The surface this nanobody covered on its target, a polymerase beta nucleotidyltransferase domain-containing protein from the Patescibacteria group, joined a largely hydrophobic helical face to neighboring strands and loops dotted with charged side chains. All structures and binding outcomes here were computed, and none was measured experimentally.

Target sequence: MPRQTHEASLRKALARYRPSRAYLFGSRTRGDADAESDIDLLLIKETSQPFLERLKEFALLLPKDLPRVDAFIYTPEEFETMQERENPLVMRALREGTLLYEASH

Starting nanobody sequence: QVQLVESGGGSVQAGGSLRLSCAASGVTISDYILGWFRQAPGKQREFVAAIGSSSGITYYADSVKGRFTITRDNAKNTMYLQMDSLKPEDTAVYYCNAFRILGLGGFTLYWGQGTQVTVSS

Computed backbone of the complex, before any changes:
């Protein structure tokens, strides 16, 4: 996370959403981000909701003054399957990503 | 006045290909997560594919993975769905959408009107 105020806001939204894990990746993890850089998130969450409903629910928890947030939200089963098949998004998140949030036991 | 207009639908035999387009006006698609959804008669609308505003980020439903490819052309304000190895099960009305997170509990969501895809055996 390049800026502390963005990170604090993201962590607060993530704590309310309660994913199993959330990775930040893309330009923000490479250290070349600026104020207009997108925030790319990969979230893993137990849910029976369809893809778009996951995004709507998460969007309701985010503060207004963040840069654009691209979030993709997978179930653990979807994530495991994508990892086994070497999905490019999952492999980028695992290779480049920073673990921003992980649920407590 | 925001419009998303799908085109490229039609009838093909199983195993065939189609390319759908979603042309946008009134918005700049580079600001949006873009998606394709479909609805077969008597069924609920289901997710097909999405592409983030960042380069190279895509997500596909399991039923279409390896056969469908979503791309975007920000200069033409248009996105595409290349559909290969089509099956009768892919028969549906296909809708594009544009989704943007606004914060403070808000989001913007636009839908197109749909284009019919029919795959016969």
């Amino acid at each position: 996370m390049p800026r502390q105020t963005h990170e604090a806001s993201l962590r607060k939204a993530l704590a309310r959403y309660r994913p199993s894990r959330a990775y930040l990746f893309g330009s923000r993890t490479r250290g070349d981000a600026d104020a207009e850089s997108d925030i790319d998130l990969l979230l893993i969450k137990e849910t029976s909701q369809p893809f778009l409903e996951r995004l709507k629910e998460f969007a309701l928890l985010l503060p207004k003054d963040l840069p654009r947030v691209d979030a993709f939200i997978y179930t653990p089963e979807e994530f495991e399957t994508m990892q086994e098949r070497e999905n490019p998004l999952v492999m980028r998140a695992l290779r480049e990503g920073t673990l921003l949030y992980e649920a407590s036991h | 006045q925001v419009q998303l207009v799908e085109s490229g639908g039609g009838s093909v035999q199983a195993g065939g290909s189609l390319r759908l387009s979603c042309a946008a006006s009134g918005v700049t698609i580079s600001d949006y997560i873009l998606g394709w959804f479909r609805q077969a008669p008597g069924k609920q609308r289901e997710f097909v594919a999405a592409i983030g505003s960042s380069s190279g980020i895509t997500y596909y439903a399991d039923s279409v993975k390896g056969r469908f490819t979503i791309t975007r052309d920000n200069a033409k304000n248009t996105m595409y769905l290349q559909m290969d190895s089509l099956k009768p099960e892919d028969t549906a009305v296909y809708y594009c959408n544009a989704f943007r997170i606004l914060g403070l509990g808000g989001f913007t969501l636009y839908w197109g009107q749909g284009t019919q895809v029919t795959v016969s055996s």

Residues were numbered sequentially along each chain, not by an antibody scheme. At the start, the binder's CDR3 and framework lay against the target's helix from Phe51 to Leu60, CDR2 reached the strands bearing Asp40, Asp70 and Phe72, and CDR1 approached Arg68. Each trial was compared with the parent, the best design up to that point.

The first trial combined Gly52Leu + Phe99Trp. In CDR2, Gly52 had only grazed the target's Asp70 and Phe72, while Phe99 in CDR3 had rested on the target's Leu52, Leu55 and Lys56. The variant's predicted binding fell far short of the parent's, and it was discarded. No reliable pose emerged, so its contacts could not be read. Both mutations added bulk and may have crowded the interface, but neither could be blamed individually.

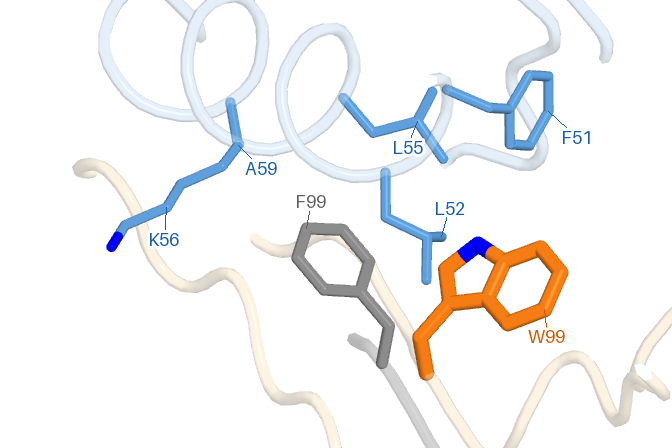
Phe99Trp beside the target's Phe51, Leu52, Leu55, Lys56 and Ala59, with the old side chain gray, the new one orange and target residues blue. These views use one predicted model apiece and draw its polar contacts as dashes; the text follows the consensus of the predictions, so the two can differ.

Asn97Ile replaced a polar CDR3 residue that had just brushed the target's Leu52. With this mutation, predicted binding stayed level, and the parent was kept. The isoleucine did pack against that leucine, but several binder side chains already did so, and another may have had little to add.

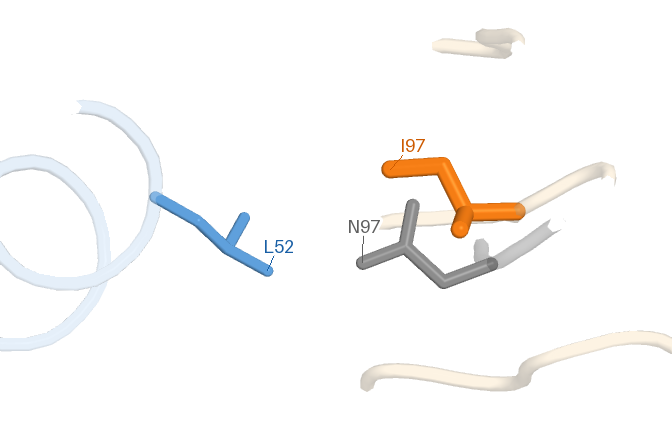
Asn97Ile beside the target's Leu52.

Ser54Thr added a methyl group to a CDR2 serine that had hydrogen-bonded to the target's Asp38 and Asp40 and, through a backbone bond, to Asp70. Computed binding stayed put, so the parent remained. Threonine retained only the bond to Asp40, suggesting that the others contributed little.

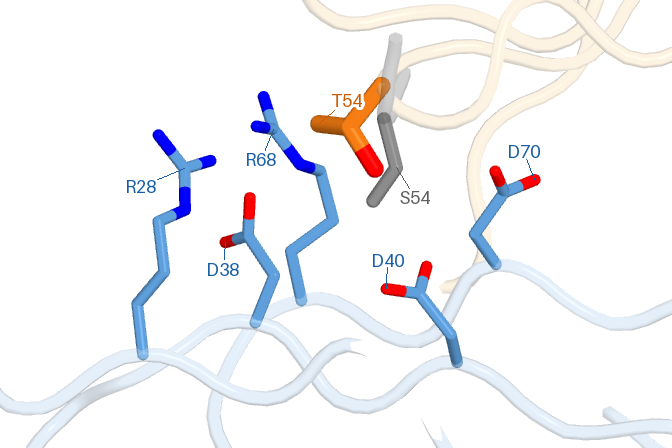
Ser54Thr near the target's Asp38, Asp40 and Asp70.

Asp31Glu lengthened the CDR1 side chain that had formed a salt bridge with the target's Arg68. The variant paralleled the parent in predicted binding and was not adopted. Glutamate lay against the arginine without the salt bridge. Ion pairs must compete with water, which may explain why losing this one cost so little.

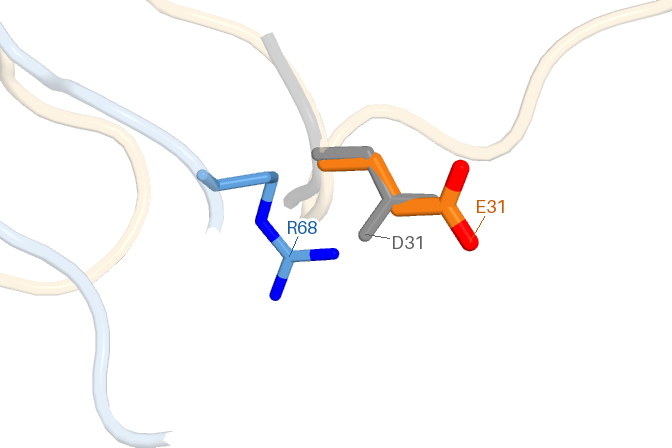
Asp31Glu beside the target's Arg68.

Ile101Trp changed a CDR3 residue that had nestled against the target's Ala59, Leu62 and Val69. Given this mutation, modelled binding dropped, and the parent stood. The variant could not be placed on the target with any certainty. One plausible reading was that tryptophan's two fused rings exceeded the space available.

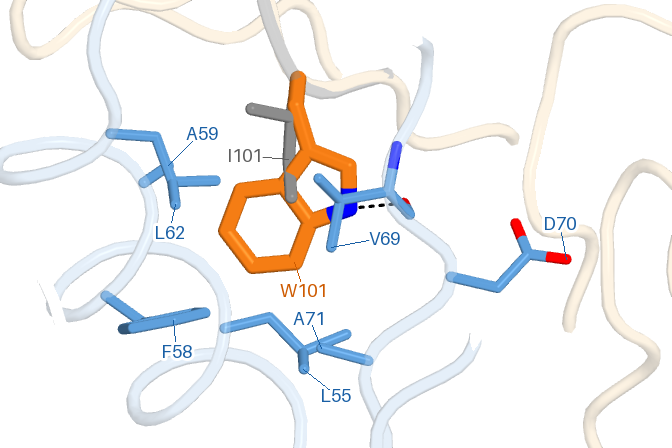
Ile101Trp among the target's Leu55, Phe58, Ala59, Leu62 and Val69.

Ile57Leu moved the branch point of a CDR2 side chain that had touched the target's Phe25, Phe72 and Leu89. Predicted binding went up, and this variant became the parent. Leucine kept those partners and also reached the target's Leu42. Nearby, the binder's Ser55 gained contact with Phe25 and hydrogen bonds to Asp70, while its Ile33 left Asp70 and its Trp111 left the target's Leu52. Since the two isomers are similarly hydrophobic, the gain probably came from shape, with leucine settling better into this patch.

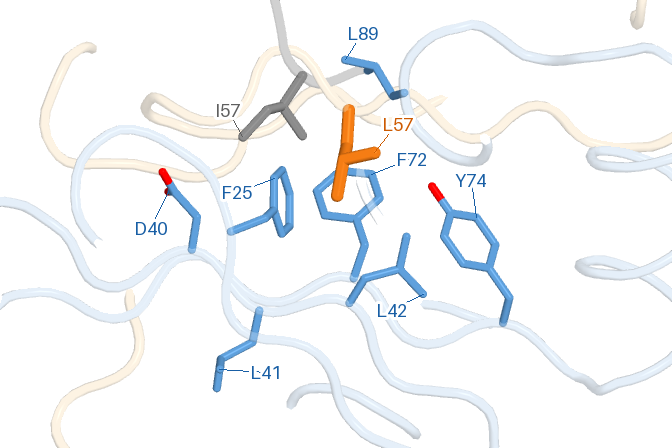
Ile57Leu among the target's Phe25, Leu42, Phe72 and Leu89.

The next trial paired Ile33Phe + Leu104Phe. In the parent, CDR1's Ile33 had touched the target's Phe72, while CDR3's Leu104 had lain against the target's Pro63 and Lys64 and shared a backbone hydrogen bond with Leu62. The variant underperformed the parent by a wide margin in predicted binding and was set aside.

The binder's Phe33 reached the target's Phe51 and Leu55 as well as Phe72, but Phe104 kept only Lys64. Despite some new contacts elsewhere, the binder's Ala50 came away from Phe51 and Phe72, and its Ser55 from Phe25. The ring at position 33 may have pushed CDR2 out of place, although the two mutations were not tested separately.

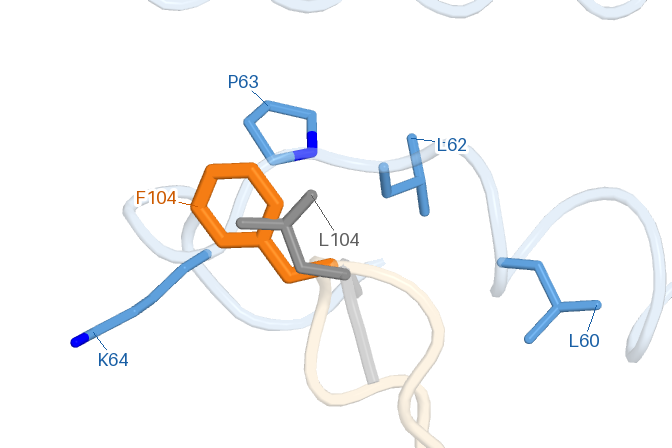
Leu104Phe near the target's Leu60, Leu62, Pro63 and Lys64.

Leu102Thr put a smaller, polar residue at a CDR3 position that had scarcely met the target's Lys64. Expected binding held level with this mutation, leaving the parent in place. Threonine found no lasting partner. The binder's Phe107 gained contact with the target's Ala59, while its Leu104 lost the backbone bond to Leu62. Position 102 appeared to lie outside the working interface.

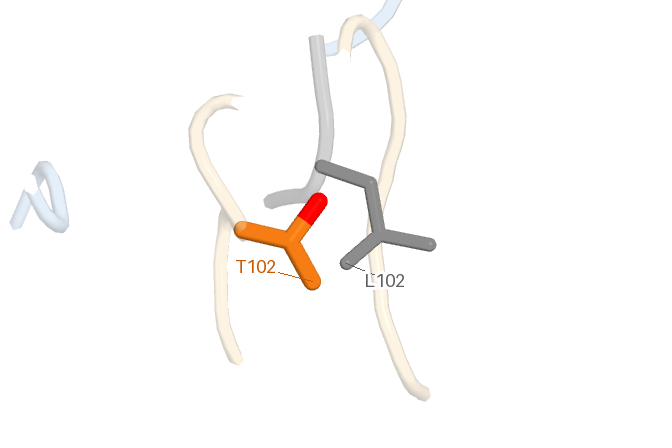
Leu102Thr, with no target residue close enough to be drawn.

Ser55Leu + Phe107Trp altered CDR2 and CDR3 together. The binder's Ser55 had touched the target's Phe25 and Asp40 and hydrogen-bonded to Asp70, and its Phe107 had leaned on the target's Lys56. Predicted binding went up with this pair, and both mutations were carried into the new parent.

The binder's Leu55 now lay against the target's Phe25 and Ala93, and Trp107 extended from Lys56 to the target's Leu60. CDR2 gave up several hydrogen bonds to Asp38 and Asp70. Covering more nonpolar surface probably outweighed those losses, though the credit could not be divided between the mutations.

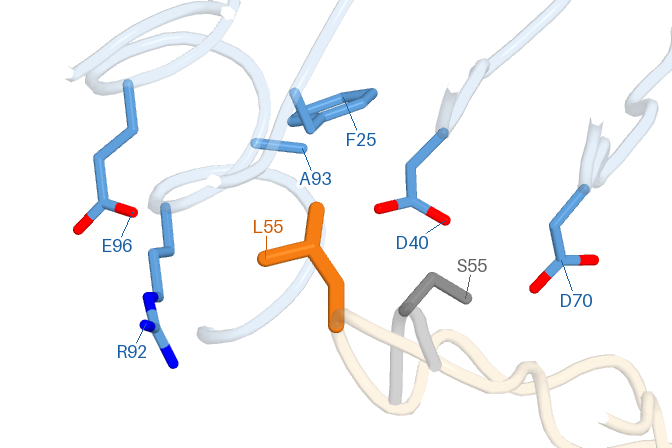
Ser55Leu near the target's Phe25, Asp40, Asp70 and Ala93.

Tyr59Met + Trp107Glu replaced two aromatic residues. CDR2's Tyr59 had sat among the target's Phe51, Phe72, Tyr74 and Glu78, hydrogen-bonding to the glutamate, while Trp107 had covered the target's Lys56 and Leu60. The variant's computed binding trailed that of the parent, which was retained. Methionine kept the same neighbors but lost the hydrogen bond, and Glu107 only skimmed Lys56 and Ala59, forming no salt bridge. Either loss could have caused the decline.

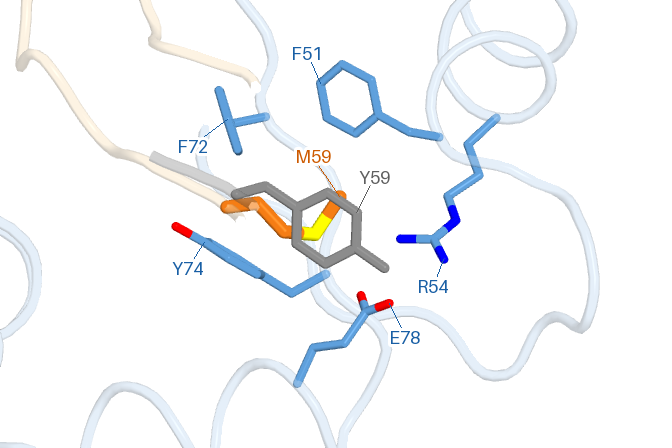
Tyr59Met among the target's Phe51, Phe72, Tyr74 and Glu78.

Arg100Glu reversed the charge of a CDR3 residue that had lain against the target's Arg68, positive beside positive. With the reversal, predicted binding stayed level, and the mutation was not kept. Glutamate made only faint contact with Arg68, and a few hydrophobic contacts shifted elsewhere. Any repulsion it relieved may have been weak, or offset by the lost packing.

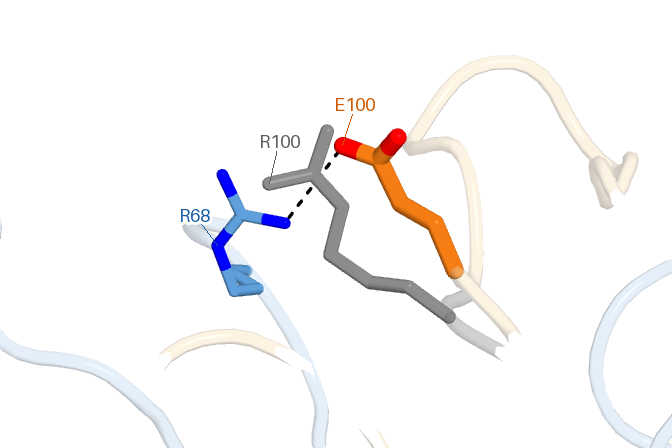
Arg100Glu beside the target's Arg68.

Tyr59Arg introduced a positive charge where the binder's tyrosine had touched the target's Phe51, Phe72 and Tyr74 and hydrogen-bonded to Glu78. Modelled binding went down sharply, and the parent stayed. Arginine formed a salt bridge with Glu78 and still touched Phe51, but it lost Phe72 and Tyr74 and came close to the target's positively charged Arg54. The binder's Leu55 also slipped off the target's Ala93. The salt bridge seemed a poor exchange for a ring that fitted its aromatic neighbors.

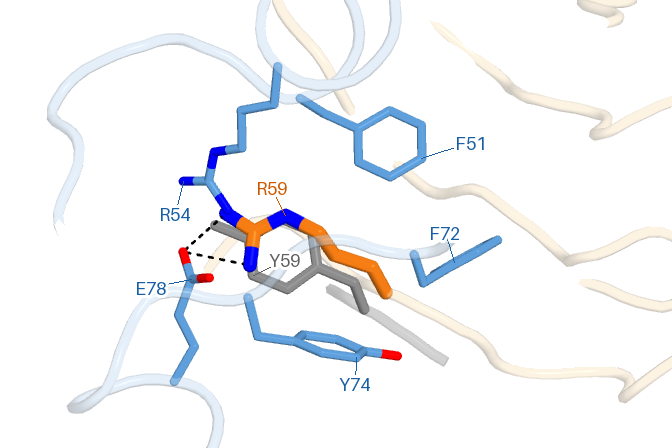
Tyr59Arg among the target's Phe51, Arg54, Phe72, Tyr74 and Glu78.

Leu55Asp placed an acid at the CDR2 position that had rested on the target's Phe25 and Ala93. In predicted binding the variant greatly underperformed the parent, and it was dropped. Aspartate still touched Phe25 but lost Ala93 and sat near the target's Asp40, while the binder's Leu57 lost contact with the target's Val90. Charge repulsion and reduced hydrophobic cover were the likely causes, and regained backbone hydrogen bonds between CDR2 and Asp70 did not make up for them.

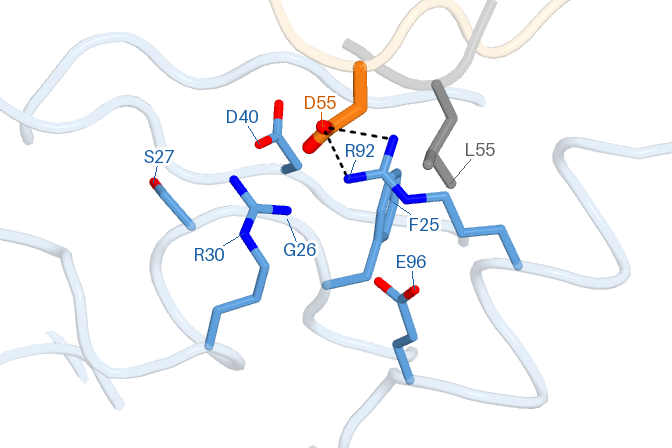
Leu55Asp near the target's Phe25, Arg30, Asp40, Arg92 and Glu96.

Ile101Phe changed the CDR3 isoleucine that, in this parent, had touched the target's Ala59 and Leu62. Given this mutation, predicted binding rose, and the variant became the parent. The ring left Leu62 but met the target's Leu55, Phe58, Ala59, Val69, Asp70 and Ala71, spanning helix and strand. The binder's Ile33 and Trp111 also gained contacts, while its Leu57 lost the target's Leu42. The site seemed to be a pocket that isoleucine underfilled and tryptophan overfilled, though tryptophan had been tried in an earlier parent.

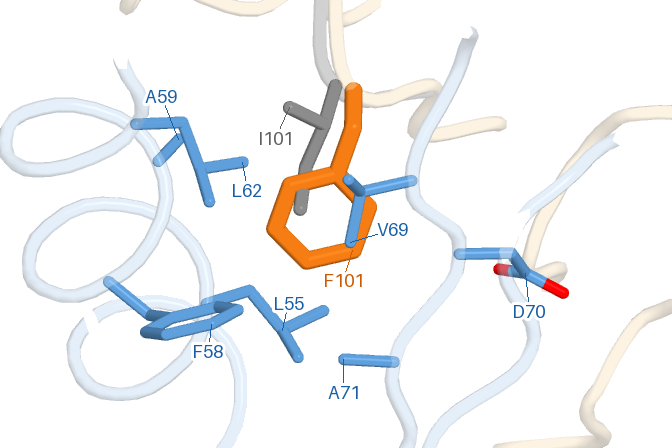
Ile101Phe among the target's Leu55, Phe58, Ala59, Val69, Asp70 and Ala71.

Asp31Asn neutralized the CDR1 residue that had held the target's Arg68 through a salt bridge and a backbone hydrogen bond while lying near the like-charged Asp38. Computed binding did not move appreciably, and the parent was kept. Asparagine still touched Arg68 and hydrogen-bonded to it. Losing an attraction and a repulsion together may have balanced out, and, as with glutamate, the salt bridge appeared dispensable.

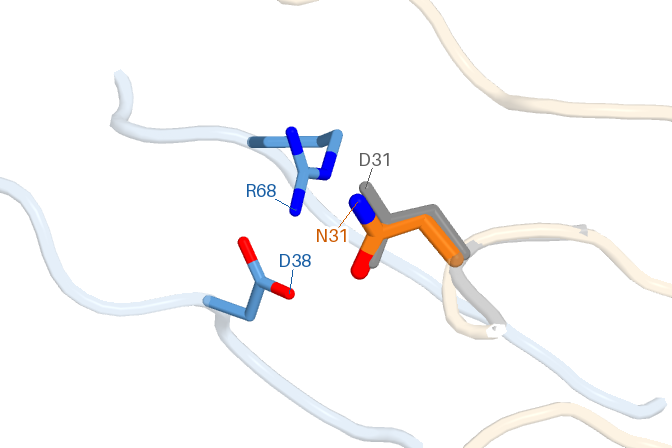
Asp31Asn near the target's Asp38 and Arg68.

Leu104Asp brought a negative charge to a CDR3 position that had leaned on the target's Lys64. The variant's predicted binding was on a par with the parent's, and it was not taken forward. Aspartate touched the lysine without forming a salt bridge, and the binder's Trp111 lost contact with the target's Leu52. Tolerance of so different a side chain suggested an exposed position, and hinted that Ile33Phe had been the more damaging half of the earlier pair.

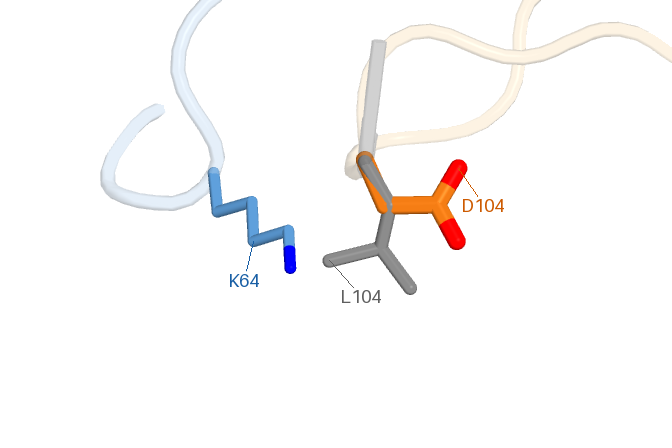
Leu104Asp beside the target's Lys64.

The best design overall carried Ser55Leu + Ile57Leu + Ile101Phe + Phe107Trp. It was predicted to bind far better than the starting nanobody, with an interface modelled at high confidence.

Final nanobody sequence: QVQLVESGGGSVQAGGSLRLSCAASGVTISDYILGWFRQAPGKQREFVAAIGSSLGLTYYADSVKGRFTITRDNAKNTMYLQMDSLKPEDTAVYYCNAFRFLGLGGWTLYWGQGTQVTVSS

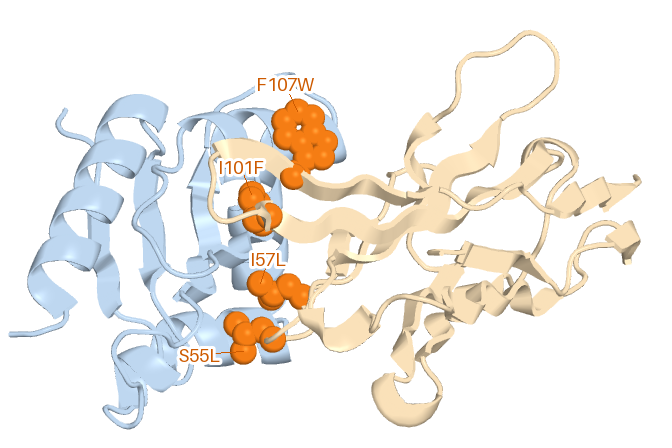
The final complex, with the target pale blue, the binder pale orange and the side chains that differed from the start shown as orange spheres.

Against this target, the predictions favored well-fitted hydrophobic side chains on two adjoining patches. On the helical side, they favored phenylalanine at binder position 101, between the target's Phe58, Ala59 and Val69. The binder's Phe99 and its framework residues Phe37 and Phe47 covered the target's Phe51 and Leu52 end of the helix. Tryptophan at 107 reached the target's Leu60, although its benefit was never isolated.

On the other patch, they favored leucines at binder positions 55 and 57, covering the target's Phe25, Phe72, Leu89 and Ala93, and tyrosine at 59, offering a ring to the target's aromatic cluster and a hydroxyl to Glu78. The mutations tried singly at binder positions 31, 54, 97, 100, 102 and 104 made little predicted difference, including charge changes aimed toward the target's Arg68 and Lys64. The predictions argued against an acid at binder position 55, arginine at 59 and tryptophan at 101, and, less certainly because they were changed in pairs, against added bulk at 33, 52 and 99.